Changing a minibinder against a bacterial plasmid stabilization protein

The target is a bacterial plasmid stabilization protein: MGAYEVGFGSAAVEKNFAKELSRLDRCALLRIKEAIASLGDEPRPKGKKMKALRPPIRVFAFLAQYRIRVGDYRILYDVDDEHRRVVLLALRRRSEKTYR

The starting design is a helical minibinder of 93 residues: MQELLRRLLEEVAGVDENAENLLKALIKYGMSDEEARRIFLELDDPDSVQAGLEAFFLEASGGDEDEADNFVNYFAVGPEAEFRLFRRFFRRQ

This is the structural model for those sequences.
Amino acid sequence: MGAYEVGFGSAAVEKNFAKELSRLDRCALLRIKEAIASLGDEPRPKGKKMKALRPPIRVFAFLAQYRIRVGDYRILYDVDDEHRRVVLLALRRRSEKTYR
Amino acid sequence: MQELLRRLLEEVAGVDENAENLLKALIKYGMSDEEARRIFLELDDPDSVQAGLEAFFLEASGGDEDEADNFVNYFAVGPEAEFRLFRRFFRRQ
Repeated sequence: MGAYEVGFGSAAVEKNFAKELSRLDRCALLRIKEAIASLGDEPRPKGKKMKALRPPIRVFAFLAQYRIRVGDYRILYDVDDEHRRVVLLALRRRSEKTYR
Repeated sequence: MQELLRRLLEEVAGVDENAENLLKALIKYGMSDEEARRIFLELDDPDSVQAGLEAFFLEASGGDEDEADNFVNYFAVGPEAEFRLFRRFFRRQ
């Protein structure tokens, strides 16, 4: 069975995701790219890094059903099993600030 | 007391699905209007507000960092939009 194709759902999602990618340093960018490629091989990895979002998070016309953690970052995505696609939706980082 | 949070939920219900879900979680886990005002009105930048939400959910989840982080991820693609909407609401009160 072939791997899942990894992509975006729209130009708007792709533009926003690419903007977040451009903010990463080289080390973080490589880790994120490796994680994205791994989703193509296994879109629902086992372990603590993956979580189903309940409720899902709306991103434009899409719903992010899953999140995978990569260091301080999270990749929000959906899986379209019918078309064997991973739909990347958002890239987020934990806050660097301490709440007082 | 959560009267302001519930009024804000009414304003976003059916309009901003992510804001609605975040507010429902805040209400469910017991955020007071006073704490909400502090987080959304007194913290003036999105990263600080995100930190406040992360701290609230961490305490509410009993220190479960994965659970706390997951709640903050329900807060929209970019927390800036929802933060500004919430901040304007509390400023009007």

The site is built largely of strands and loops, and it is strongly basic. The binder's second helix lies against target P55 and R58, and its fourth follows the target's C-terminal stretch from R93 to Y99. Its fifth helix meets the positive charges of target K51, R69, R74 and R94, along with the nonpolar P55, I57 and V59. Every structure here is a model and every verdict on binding a prediction drawn from it, with nothing measured. Each step alters the best design so far, the incumbent, and is judged against it.

The first step is D47E. In the fourth helix, binder D47 rests against target K97 and hydrogen bonds through its backbone to target S95. Predicted affinity is lower with the glutamate, which only grazes target S95 and E96. Binder E54 and N70 gain hydrogen bonds elsewhere, but the starting design stays. Since the charge is unchanged, the extra length is the likely problem.

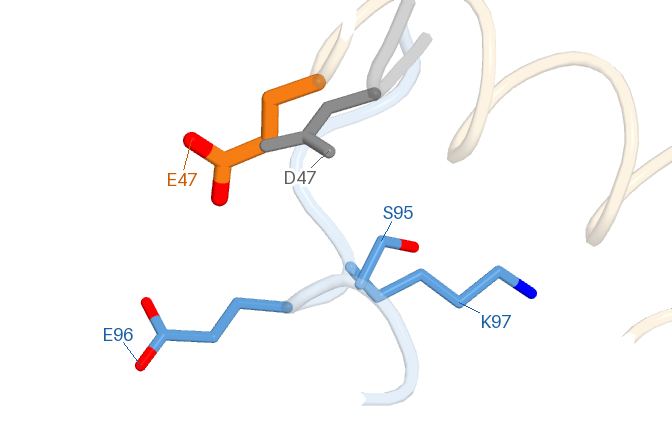
D47E beside target S95, E96 and K97, with the old side chain gray, the new one orange and target residues blue. Here and below, any dashes link polar atoms that lie close in one sampled model; some don't hold up in repeat predictions, and the text doesn't count them.

N70Q lengthens an amide in the binder's fifth helix, where the asparagine leans on target K51. The variant has much lower predicted affinity. It cannot be placed on the target with confidence, so there are no contacts to explain why one added methylene costs so much.

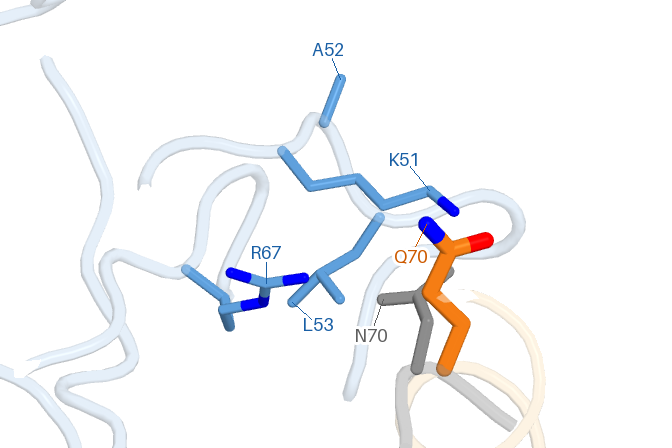
N70Q laid onto the incumbent's pose, near target K51, L53 and R67.

N18S moves to the second helix, where binder N18 lies against target R58 and hydrogen bonds to its backbone. Predicted affinity falls sharply, and the model settles on no reliable arrangement. Serine can form hydrogen bonds too, but may be too short to reach the same stretch of main chain.

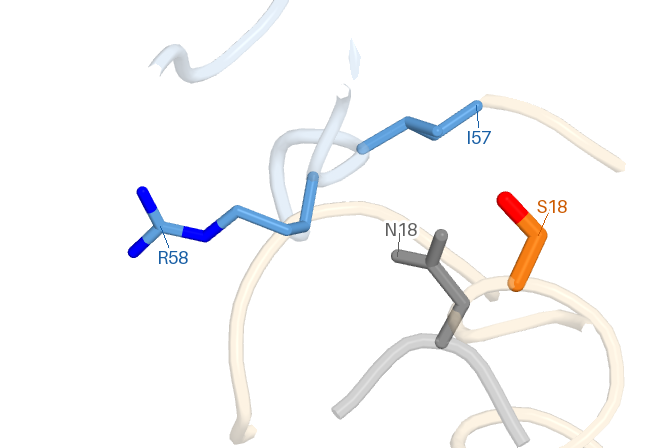
N18S superimposed on the incumbent's pose, with target I57 and R58.

N70S puts a small hydroxyl in place of the amide that touches target K51. The result is far lower predicted affinity, with the binding mode left uncertain. A shorter side chain may lose touch with the target, though length alone cannot be the rule, given how glutamine fares.

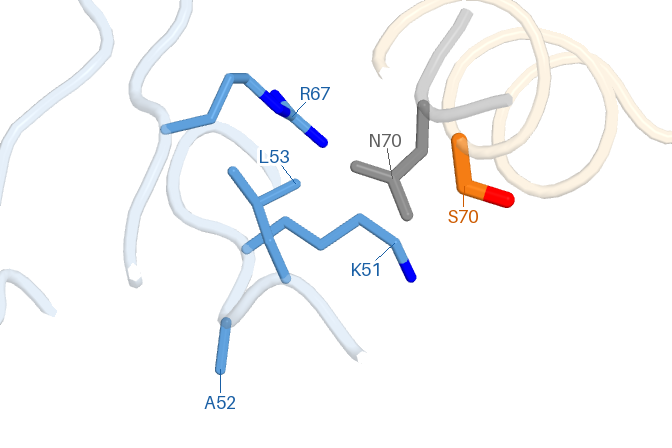
N70S with target K51, A52, L53 and R67.

With N18E, an acid replaces the asparagine bonded to the main chain of target R58. Predicted affinity is much lower, and no dependable complex emerges. A carboxylate near an arginine looks attractive, but it cannot donate a hydrogen bond as an amide can, and that may be what the target backbone needs here.

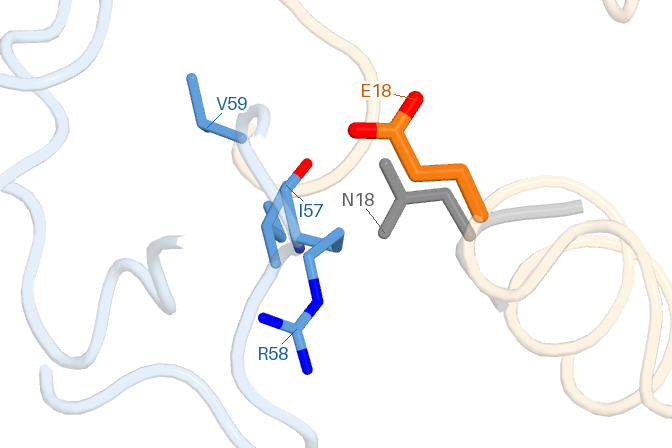
N18E laid onto the incumbent's pose beside target I57, R58 and V59.

D69T removes a charge from the fifth helix. Binder D69 sits against target R74 and forms salt bridges with both R74 and R94. Threonine brings a steep drop in predicted affinity and leaves the binder's placement in doubt. Losing the ion pairs is the plausible cause, and a beta-branched residue is also a mediocre fit for a helix.

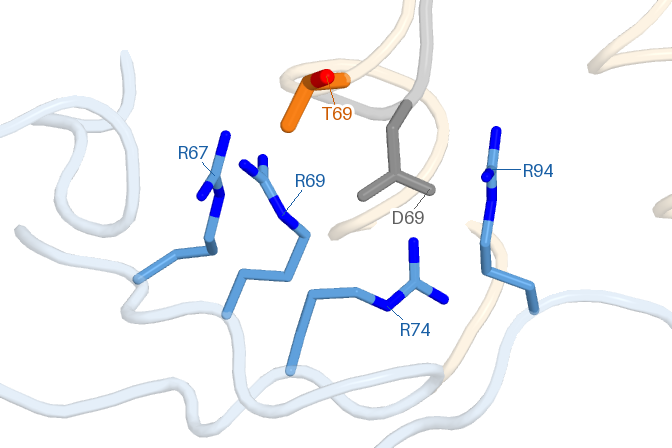
D69T overlaid on the incumbent's pose, among target R67, R69, R74 and R94.

N70W exchanges the asparagine next to target K51 for a large indole. Predicted affinity comes out lower, so the change is dropped. The tryptophan does find a defined seat on target P55, while binder D66 gains a backbone hydrogen bond to target K51 and binder N73 meets target R67. Reaching the proline's nonpolar ring may be why it costs less than glutamine or serine.

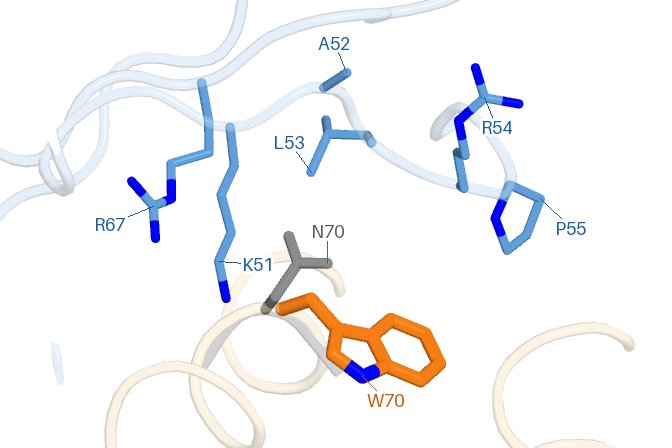
N70W alongside target K51 through P55 and R67.

D69L offers a helix-friendly hydrocarbon in place of the aspartate paired with target R74 and R94. This design has far lower predicted affinity and no trustworthy pose. Because leucine suits a helix and still fares as threonine does, the missing charge looks more important than helix propensity.

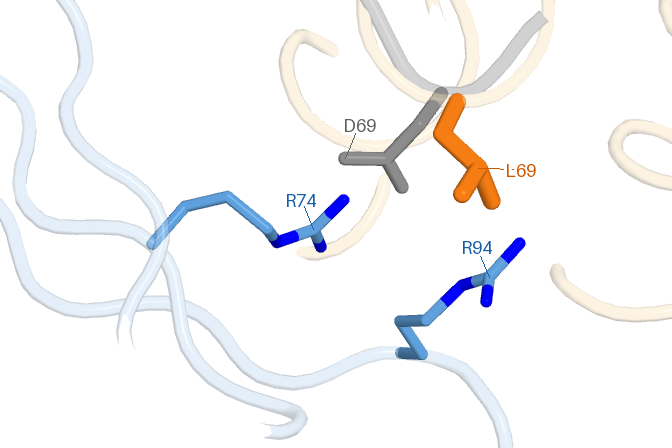
D69L placed on the incumbent's pose, with target R74 and R94.

D69R reverses the charge at the same position, facing target R74 and R94. Again predicted affinity is much lower, and the complex is unresolved. An arginine would presumably be repelled by these neighbors, and all three replacements are consistent with a need for an acid here.

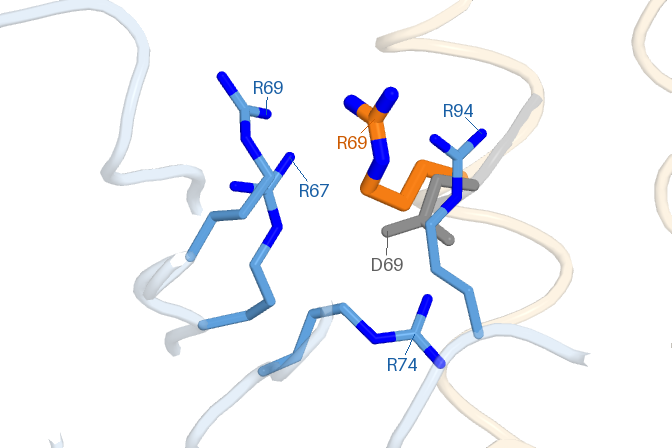
D69R laid onto the incumbent's pose near target R67, R69, R74 and R94.

One turn earlier in that helix, D66W replaces an aspartate that forms a salt bridge with target R69. Predicted affinity drops a long way. The indole lies against target K48, K49 and R69, and binder R38 picks up a hydrogen bond to the backbone of target R100. Contact with these flexible basic side chains seems a poor substitute for pairing with their charge.

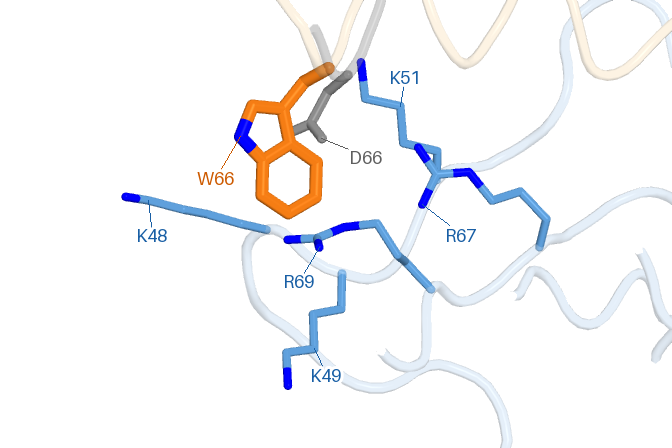
D66W among target K48, K49, K51, R67 and R69.

N18D keeps the shape of the asparagine that holds the backbone of target R58 and turns its amide into a carboxylate. Predicted affinity is far lower, with no well-defined placement. Of the changes at this position, this one argues best that the amide NH2 matters: aspartate has the length without the donor, while serine has a donor without the length.

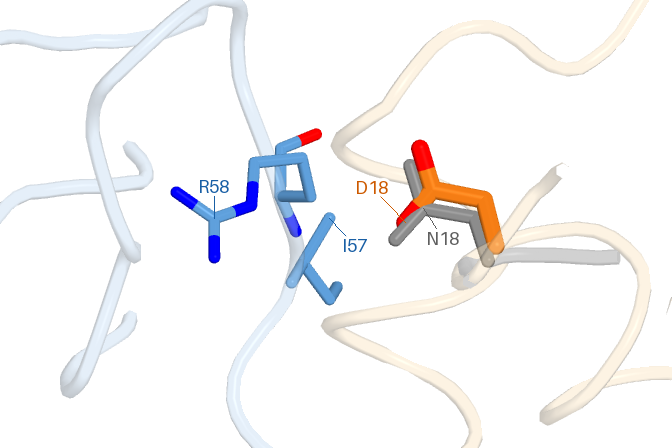
N18D superimposed on the incumbent's pose next to target I57 and R58.

A55R puts a long cation in the fourth helix, where the alanine's methyl touches target Y99. A large fall in predicted affinity follows, and the model cannot dock the binder convincingly. Arginine may crowd the tyrosine, and it also brings positive charge toward an already basic tail.

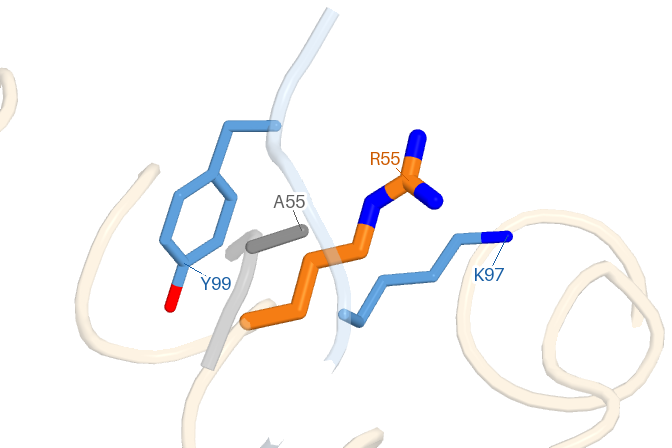
A55R with target K97 and Y99.

A51G removes a methyl from the same helix, one that rests on target K97. Predicted affinity is higher, and this design becomes the incumbent. The glycine only brushes target S95 and Y99. Elsewhere, binder D47 gains a hydrogen bond to the backbone of target E96 and binder Y74 to that of target P55, while binder V77 loses contact with target V59. Glycine usually costs a helix some stability, but here the space may let the target's tail settle more comfortably.

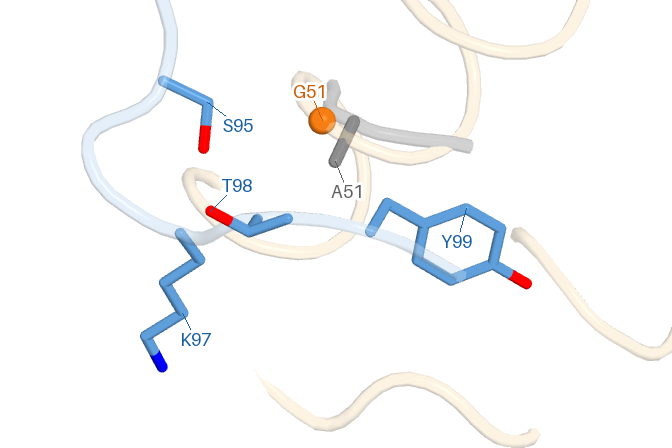
A51G beside target S95, K97, T98 and Y99.

With A51G carried forward, G52A adds a methyl next door, where the glycine is only just in reach of target Y99. Predicted affinity is much lower. The alanine now presses on Y99, and binder D47 loses its bond to the backbone of target E96. The added contact probably nudges the tail out of its preferred position.

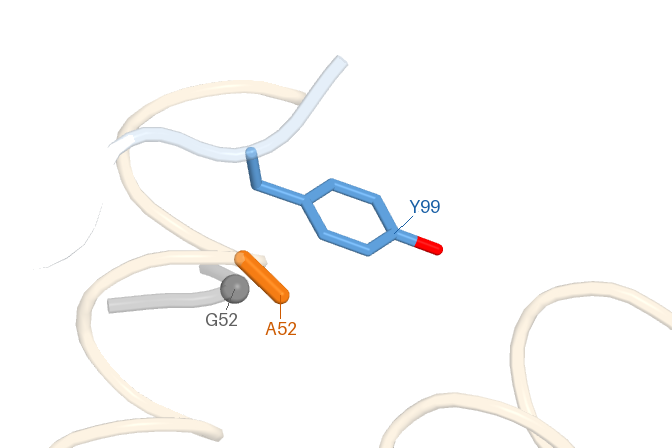
G52A next to target Y99.

Q50E puts a charge on a fourth-helix residue that lies against target S95 and hydrogen bonds to the backbone of target R93. This lowers predicted affinity greatly. The glutamate forms a salt bridge with target R92, stays against S95 and bonds to its backbone, while binder E54 gains a bridge to target R94. However, the R93 bond is gone, and binder D47 trades contacts with target S95 and E96 for packing on K97. The new ion pairs apparently do not repay the disturbed hydrogen bonding.

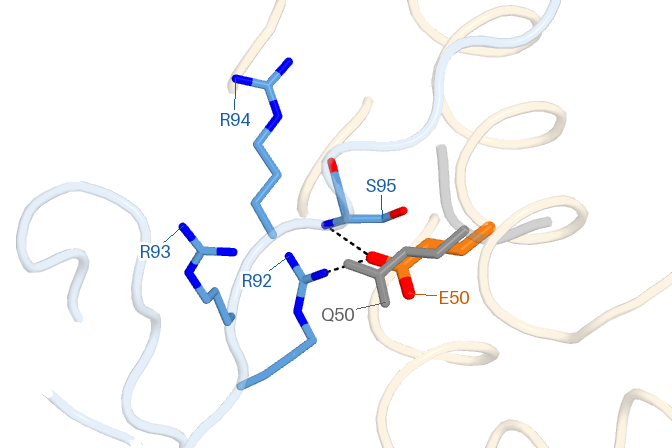
Q50E with target R92, R93, R94 and S95.

Q50T substitutes a short, neutral side chain for the same glutamine, the partner of target R93 and S95. Here too predicted affinity is far lower. Threonine makes no lasting contact, and the grip on the tail loosens: binder L43 leaves target Y99, and binder D47 and S48 lose hydrogen bonds to target E96 and K97, respectively. Taken together, the two changes suggest that this position needs both glutamine's reach and its amide donor.

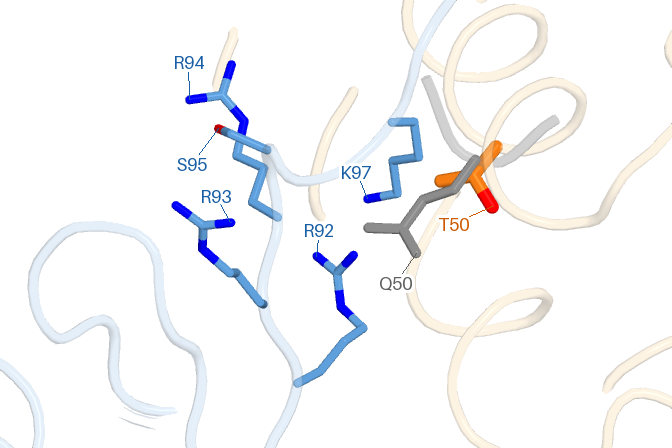
Q50T near target R92 through S95 and K97.

N70W is now tried on the design carrying A51G, where the asparagine still touches target K51. Predicted affinity is much lower than the incumbent's. The indole contacts target P55 and I57 and hydrogen bonds to the P55 backbone, and binder D66 again bonds to target K51. Meanwhile binder D47, E54 and Y74 lose their hydrogen bonds to the main chain of target E96, S95 and P55, respectively. Fitting so wide a ring may shift the binder enough to disturb the distant tail.

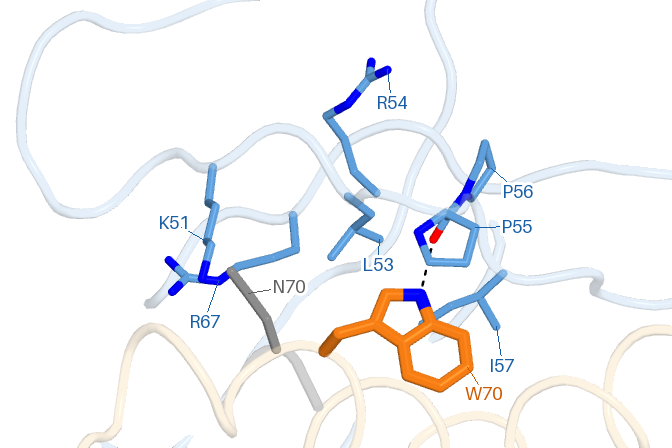
N70W in the A51G design, with target K51, P55, I57 and their neighbors.

G78F adds an aromatic ring in the loop after the fifth helix, where the glycine has no persistent contact with the target. Predicted affinity rises, and the incumbent becomes A51G+G78F. The phenylalanine settles on target V59 and F60, although a salt bridge between binder D69 and target R69 is lost. The gain most likely comes from burying nonpolar surface that glycine could not cover.

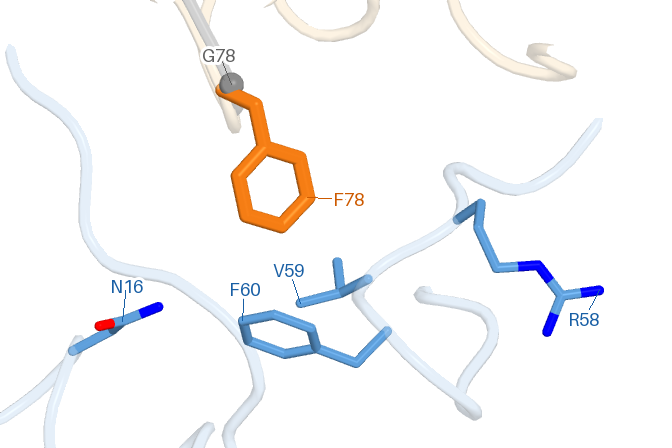
G78F with target N16, R58, V59 and F60.

N70Y replaces an asparagine that, in this incumbent, touches target K51 and L53 and hydrogen bonds to target R67. Predicted affinity is higher, and the change is kept. The tyrosine lies along target L53, R54 and I57 and hydrogen bonds to the backbone of P55. Binder E54 and D69 gain salt bridges to target R92, and binder D66 meets target K51 while giving up a backbone bond to R67. Binder N18 and N21 lose their packing on target R58 and P55. A phenol may fit this patch with less disruption than an indole, but tryptophan was never tried alongside F78, so the background could also matter.

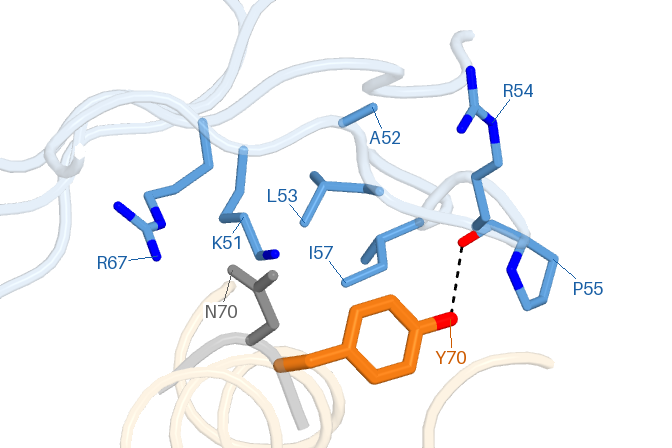
N70Y beside target K51, L53, R54, P55, I57 and R67.

The best design overall is A51G+G78F+N70Y, with far higher predicted affinity than the start and a confidently modeled interface: MQELLRRLLEEVAGVDENAENLLKALIKYGMSDEEARRIFLELDDPDSVQGGLEAFFLEASGGDEDEADYFVNYFAVFPEAEFRLFRRFFRRQ

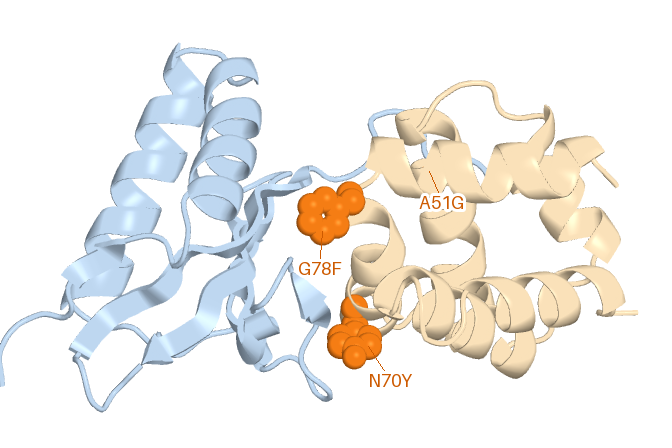
The whole final complex, with the target pale blue, the binder pale orange and the side chains that differ from the start as orange spheres.

Against this target, the predictions favor acids facing the arginines of the strands. In the final model, binder D66 pairs with target R67 and R69, binder D69 with target R67, R74 and R92, and binder E54 with target R92. The neutral or positive replacements tried at binder positions 66 and 69 all lower predicted affinity greatly. Binder E17, D45 and E80 form further salt bridges to target R58, K97 and R23, though no step tests them. Even on so basic a surface, the predictions favor amides at binder N18 and Q50, which hold the main chain of target R58 and R93, and disfavor both acids and short hydroxyl side chains there.

Along the target's tail, the favored binder residues are small: aspartate rather than glutamate at 47, glycine at 51 and 52, and alanine rather than arginine at 55. Bulk is favored over the target's nonpolar stretch, with binder Y70 on target L53 and I57 and binder F78 on target V59 and F60, accompanied by binder Y74 and V77. Glutamine, serine and tryptophan at 70 are disfavored in the designs where they were tried. Above all, the predictions warn against gaining a local contact at the expense of the hydrogen bonds that hold the target's tail from R93 to K97.